Mutating a nanobody against a winged helix transcriptional regulator

The target, from a Chloroflexota winged helix family transcriptional regulator: MMEDNFIPLTPSNFDYMVTLVRHCPNAVAYEVLVSESQGYEVTRHEGREMARWRIHELRKALEPDPKKPRFIITVRGSGYRLAL

The starting nanobody: QVQLQESGGGLVQAGGSLRLSCAASGGTSSIVAMAWFRQAPGKAREFAAGILIKSGITDYEDSVKGRFTISRDNAKNTMYLQMNSLKPEDTAVYYCAATTEADDDDDDDDDDFDYWGKGTQVTVSS

Predicted structure:
Amino acid sequence: MMEDNFIPLTPSNFDYMVTLVRHCPNAVAYEVLVSESQGYEVTRHEGREMARWRIHELRKALEPDPKKPRFIITVRGSGYRLAL
Amino acid sequence: QVQLQESGGGLVQAGGSLRLSCAASGGTSSIVAMAWFRQAPGKAREFAAGILIKSGITDYEDSVKGRFTISRDNAKNTMYLQMNSLKPEDTAVYYCAATTEADDDDDDDDDDFDYWGKGTQVTVSS
Repeated sequence: MMEDNFIPLTPSNFDYMVTLVRHCPNAVAYEVLVSESQGYEVTRHEGREMARWRIHELRKALEPDPKKPRFIITVRGSGYRLAL
Repeated sequence: QVQLQESGGGLVQAGGSLRLSCAASGGTSSIVAMAWFRQAPGKAREFAAGILIKSGITDYEDSVKGRFTISRDNAKNTMYLQMNSLKPEDTAVYYCAATTEADDDDDDDDDDFDYWGKGTQVTVSS
């Protein structure tokens, strides 16, 4: 259930959201999402894991049901995208 | 296959410190990342800190940044969380989690970490 109050994004999670918006509606590759949002150069496998825990936090803040996301979508084999 | 065991939880006064440990055993050579999650009473489980095994890059949830330090002893396959300047809002069950290398075309329906410990209670009294 969404609260009457907005759930604020932390600065780090906000940076991820900005990256997703900039590329919307296109998928952002894992390592690109990490590099554009946090400034780290990582391998694809490292990027997938780091992005995954950040996306988990974003979904928790923004999705009505984080296990059935409507806005932050995984694109299998590619990355994440913002859907609107 | 991978087994995770947390230790070091307990009761501490606000402003105090604790160090959590997570020992990994089993097929640990495939671990690519380890993390600490925490779950406060009545709340969803949330990310606290993570470490990438090969690169050593760390990441922190903003509310713990500057107070918590994640580290790993590669020789012992043990991850640590040093928690300083503890606050009552840090009270939670802390879980160790690990993920292993996965196929690039894996489905997202396994979006949780692959392996989880049973958790260790941290209680910070005011």

The site was mostly helical, centered on target residues Arg44 to Lys60, where charged side chains surrounded Met50 and Trp53. Nearby strands and loops added Tyr40, Thr74, Arg76 and Tyr80. The nanobody approached with its framework and all three CDR loops, including a very acidic CDR3. Numbering is sequential along each chain, with no antibody scheme applied. All structures and binding effects here were calculated, not observed in experiments.

Mutant 1. Glutamate in place of Asp107 and tyrosine in place of Asp112, checked together in silico, looked like a downgrade. These CDR3 aspartates had only grazed the target, the first at Arg76 and the second at Arg52 and Lys67. The mutant had no reliable pose, which such faint contacts did not explain.

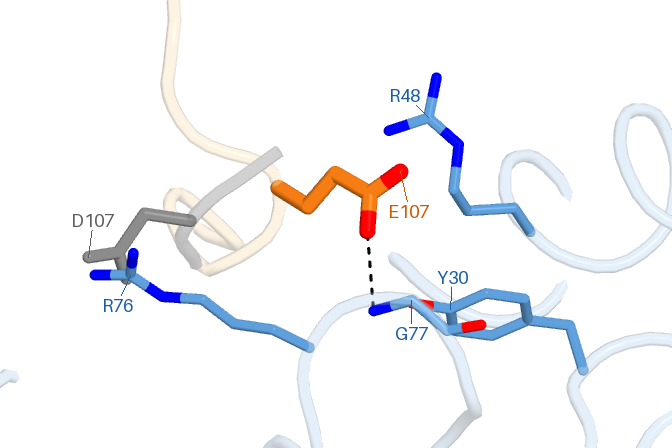
Glutamate in place of Asp107 near target Arg48 and Arg76, with the old side chain gray, the new one orange and target residues blue. Here and below, any dashes link polar atoms that lie close in one sampled model; only those that persist from model to model count as bonds in the text.

Mutant 2. With leucine in place of Glu101 and serine in place of Phe113, the nanobody was predicted to bind worse. The old CDR3 residues had rested against the target's His45 and Trp53, respectively, and no convincing pose remained. Losing an aromatic partner for the tryptophan may have hurt, but the two mutations could not be separated.

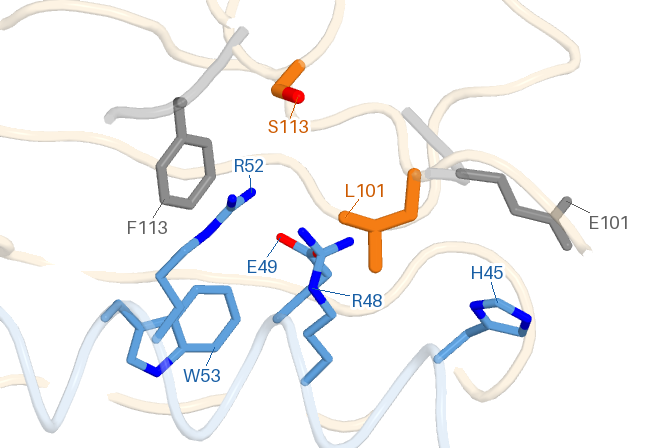
Leucine in place of Glu101 and serine in place of Phe113, overlaid on the earlier pose near target His45 and Trp53.

Mutant 3. Relative to the working design, still the starting sequence, serine in place of Asp108 was expected to bind about the same. The aspartate had leaned on the target's Thr74, while serine made no lasting contact. That contact apparently counted for little, and the mutation was not kept.

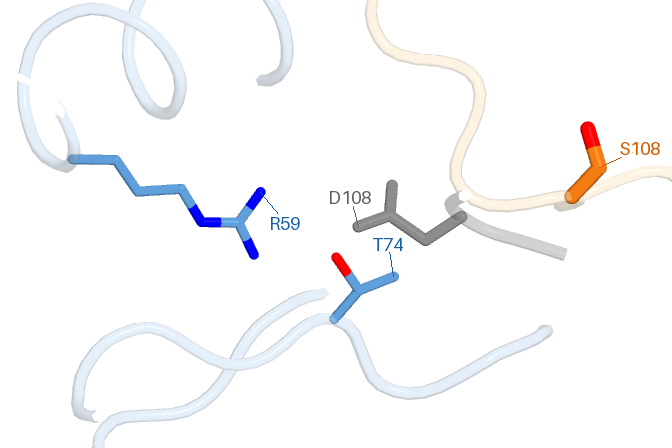
Serine in place of Asp108, with target Arg59 and Thr74.

Mutant 4. With asparagine in place of Ser55 and threonine in place of Asp59, predicted recognition of the target was poorer. In CDR2, Ser55 had hydrogen-bonded to the target's Glu46, and Asp59 had hydrogen-bonded to its Gln38 and Trp53 and formed a salt bridge with its Arg54. The mutant could not be placed with confidence. Threonine cannot replace that charge pair, a plausible but unproven cause.

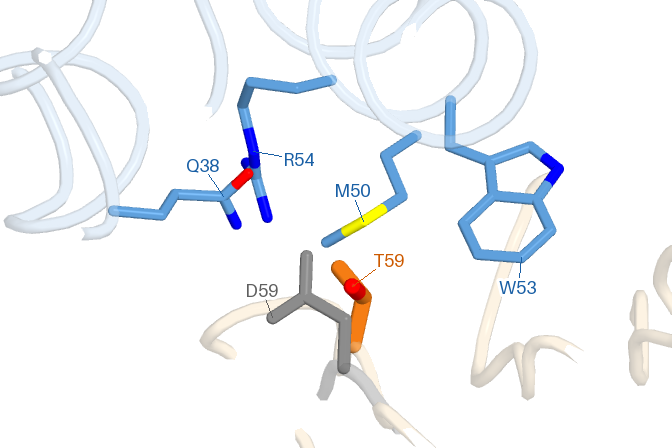
Threonine in place of Asp59, with target Gln38, Trp53 and Arg54.

Mutant 5. Tyrosine in place of Leu52 looked like a major downgrade in silico. This CDR2 leucine had nestled against the target's Glu46 and Met50, and with tyrosine no dependable pose emerged. The spot may have been too snug for a large, rigid ring.

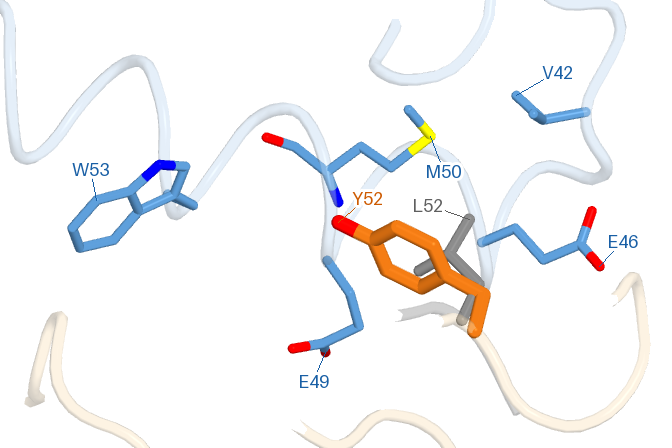
Tyrosine in place of Leu52, with target Glu46, Met50 and Trp53.

Mutant 6. The mutant with glutamate in place of Asp104 was predicted to bind about equally well. The CDR3 aspartate's salt bridge to the target's Arg44 gave way to glancing contacts, while the nanobody's Ala102 gained a backbone hydrogen bond to the target's Arg48. The bridge seemed dispensable, or at least replaceable. The working design stayed unchanged.

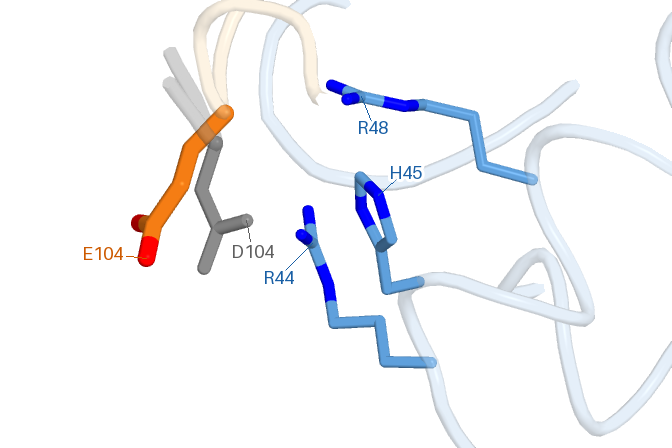
Glutamate in place of Asp104, with target Arg44, His45 and Arg48.

Mutant 7. Relative to the working design, arginine in place of Ser55 with leucine in place of Asp104 was predicted to bind better. Arginine turned serine's hydrogen bonds with the target's Glu46 into a salt bridge. Leucine gave up the bridge to the target's Arg44 and lay against its His45 and Arg48, whose ring and long carbon chain offer surface for nonpolar packing. Either mutation could have driven the gain, and both were carried forward.

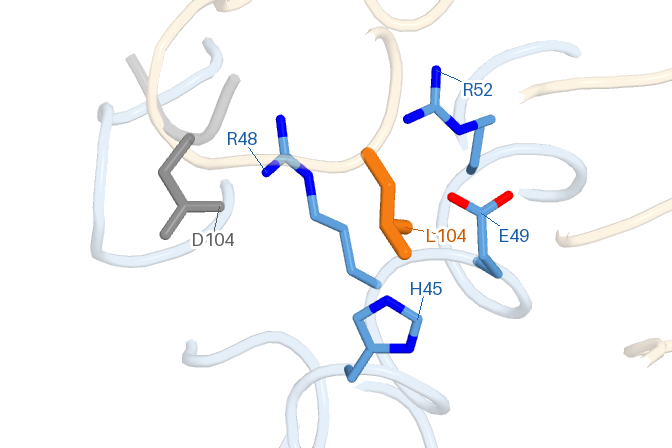
Leucine in place of Asp104 near target His45 and Arg48, with the old nanobody overlaid on the new pose.

Mutant 8. With valine in place of Asp105 and tyrosine in place of Asp111, modelled recognition was poorer. Neither residue at CDR3 position 105 held a steady contact. Asp111 had formed a salt bridge with the target's Arg59 and a hydrogen bond with its Tyr80, whereas tyrosine met the target's His56 and Lys67. The trade may have been unfavorable, though valine could have contributed.

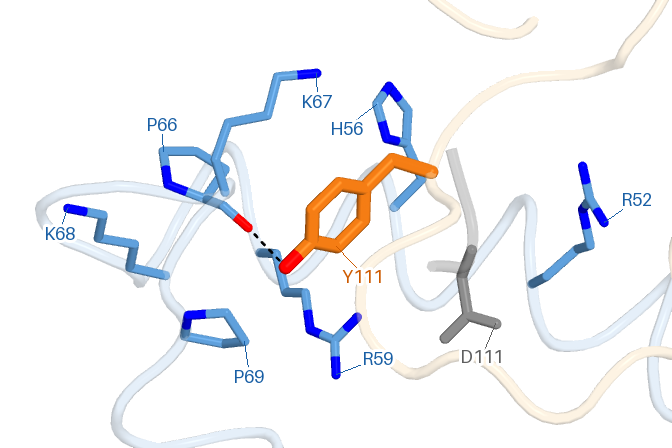
Tyrosine in place of Asp111, with target His56, Arg59 and Lys67.

Mutant 9. Checked alone in silico, tyrosine in place of Asp112 looked like a downgrade. The aspartate had only brushed the target's Arg52. Tyrosine settled against the target's His56, but the nanobody's framework Phe37 lost its own contact there, so the new packing may simply have displaced the old.

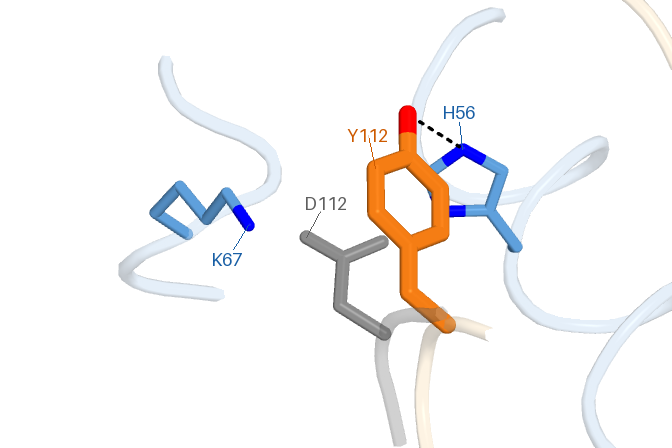
Tyrosine in place of Asp112, with target His56 and Lys67.

Mutant 10. The mutant with asparagine in place of Asp112 was expected to bind worse. Asparagine packed and hydrogen-bonded against the target's Arg52, which aspartate had hardly reached, but the neighboring Asp111 lost its salt bridge to the target's Arg59. Both replacements at 112 removed a negative charge near basic target residues, suggesting that the charge helped even without close contact.

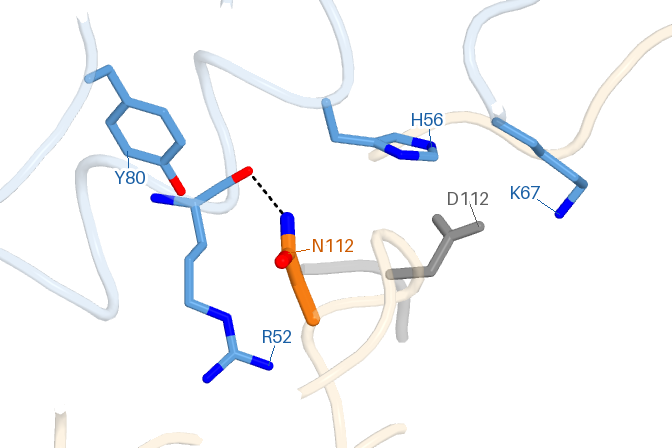
Asparagine in place of Asp112, with target Arg52, His56 and Lys67.

Mutant 11. Relative to the working design, tyrosine in place of Phe113 was computed to bind better. Phenylalanine had packed against the target's Trp53. Tyrosine, with its added hydroxyl, hydrogen-bonded to that residue and laid its ring against the target's Arg52. The pose also shifted, giving the nanobody's framework Glu61 a salt bridge to the target's Lys60, so the benefit may not have been purely local. This became the working design.

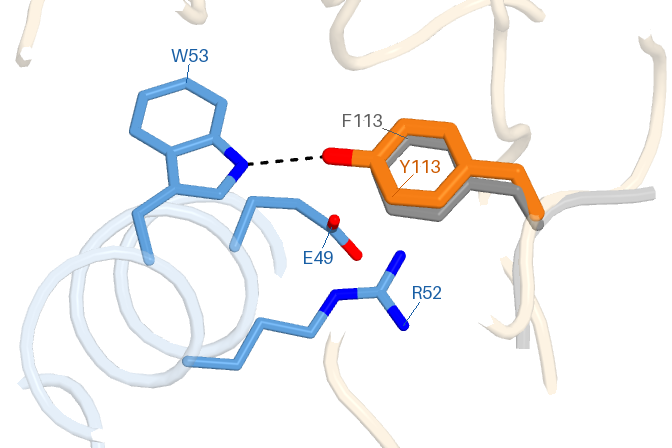
Tyrosine in place of Phe113 near target Arg52 and Trp53, with the old nanobody overlaid on the new pose.

Mutant 12. With glutamate in place of Asp108, predicted recognition was poorer. In the current pose, aspartate hydrogen-bonded to the target's Tyr80, while the longer glutamate found no stable partner. Farther away, the nanobody's Asp62 lost hydrogen bonds to the target's Asn13 and Glu57. Keeping the charge was not enough, though the cause was unclear.

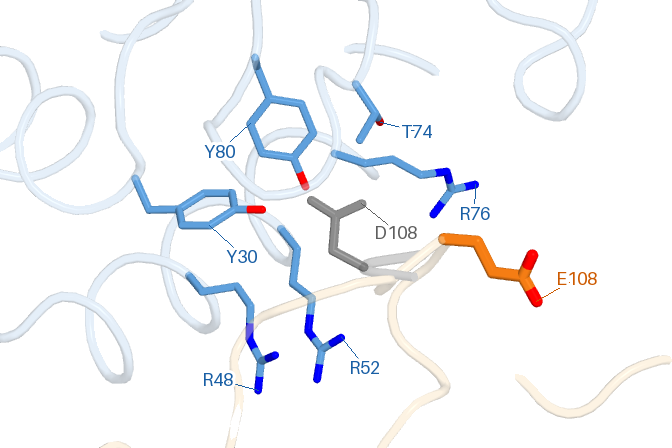
Glutamate in place of Asp108, with target Arg48, Thr74 and Tyr80.

Mutant 13. Glycine in place of Ala33 looked like a wash in silico. The CDR1 alanine had touched the target's Glu49 and Trp53, and glycine only skimmed Glu49. The nanobody's Val32, Phe47 and Leu52 picked up packing contacts, perhaps offsetting this and several lost Asp62 interactions. Alanine stayed.

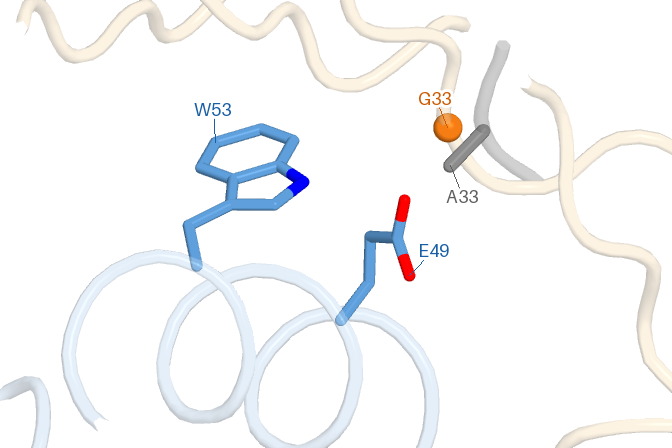
Glycine in place of Ala33, with target Glu49 and Trp53.

Mutant 14. The mutant with asparagine in place of Leu52 and aspartate in place of Ile57 was predicted to bind far worse. Between them, the original CDR2 side chains had covered the target's Tyr40, Glu46, Met50 and Trp53, and their polar replacements yielded no trustworthy pose. This largely nonpolar patch likely needed a hydrophobic partner, although neither mutation was tested alone.

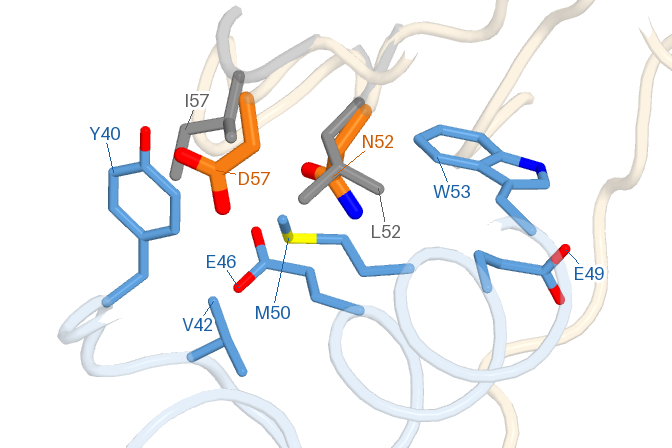
Asparagine in place of Leu52 and aspartate in place of Ile57, overlaid on the earlier pose near target Tyr40, Met50 and Trp53.

Mutant 15. Relative to the working design, isoleucine in place of Asp108 was expected to bind about the same. It exchanged the hydrogen bond to the target's Tyr80 for packing against the target's Arg48, and was not kept. With serine also tolerated earlier, aspartate did not seem essential here, and the lost bond alone was unlikely to explain glutamate's result.

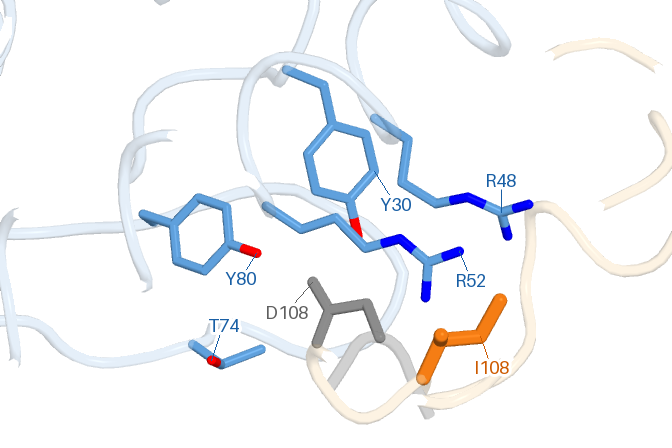
Isoleucine in place of Asp108, with target Arg48 and Tyr80.

Mutant 16. With tyrosine in place of Asp110, modelled recognition was better. The CDR3 aspartate had both touched and hydrogen-bonded to the target's His56, and tyrosine kept only the packing. A broad aromatic face against the histidine ring may have been worth more than the hydrogen bond. The mutation joined the working design.

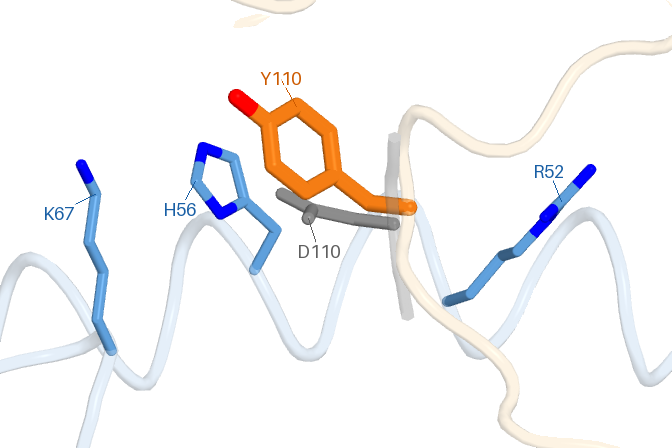
Tyrosine in place of Asp110, with target Arg52, His56 and Lys67.

Mutant 17. Serine in place of Tyr110 looked like a major downgrade in silico. Serine still touched the target's His56, but with much less surface. The nanobody's Leu104 and Asp108 also lost hydrogen bonds to the target's Gly77 and Tyr80, respectively, hinting that the ring had helped seat the rest of CDR3.

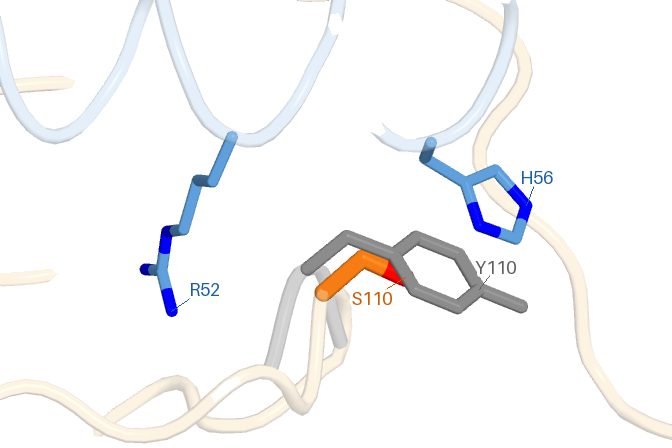
Serine in place of Tyr110, with target Arg52 and His56.

Mutant 18. The mutant with leucine in place of Ile57 and glutamate in place of Tyr113 was predicted to bind about equally well. Isoleucine's packing against the target's Tyr40 and Met50 dwindled to light contacts with Val42 and Met50, and glutamate lost tyrosine's hold on the target's Arg52 and Trp53. The nanobody's Ala35 and Phe37 gained contacts with the target's Trp53 and His56, perhaps compensating. Neither mutation was kept.

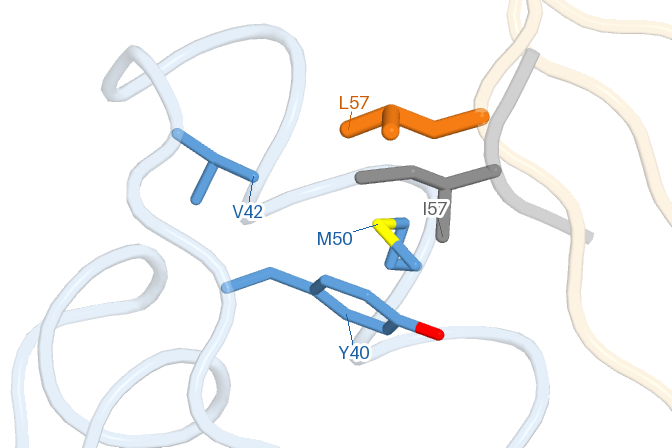
Leucine in place of Ile57, with target Tyr40, Val42 and Met50.

The best design overall was mutant 16, carrying Arg55, Leu104, Tyr110 and Tyr113: QVQLQESGGGLVQAGGSLRLSCAASGGTSSIVAMAWFRQAPGKAREFAAGILIKRGITDYEDSVKGRFTISRDNAKNTMYLQMNSLKPEDTAVYYCAATTEADLDDDDDYDDYDYWGKGTQVTVSS

It was predicted to bind far better than the starting nanobody, with moderate confidence in the modelled interface.

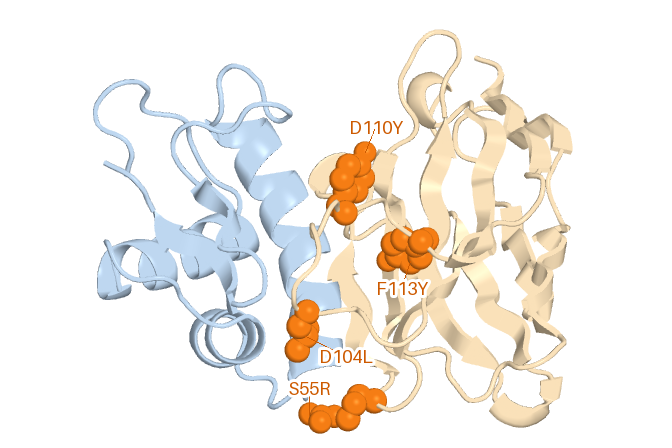
The final complex, with the target pale blue, the nanobody pale orange and side chains that differ from the start as orange spheres.

For this target, the predictions favored hydrophobic cover over the patch around its Met50 and Trp53, supplied by the nanobody's Leu52 and Ile57. They also favored an aromatic ring at nanobody position 110, against the target's His56. Tyrosine beat phenylalanine at 113, beside the target's Arg52 and Trp53, although a double mutant did about as well without it. Arginine at 55, facing the target's Glu46, and leucine at 104, against its His45 and Arg48, were favored as a pair.

The predictions also supported keeping the nanobody's Asp112 near the target's Arg52 and, on the weaker evidence of double mutants, its Asp59 and Asp111. Positions 33 and 108 were more forgiving. The changes to avoid were tyrosine at 52, polar residues at both 52 and 57, serine at 110 and glutamate at 108. Extra contacts alone were a poor guide, since both replacements at 112 gained some and were still predicted to bind worse.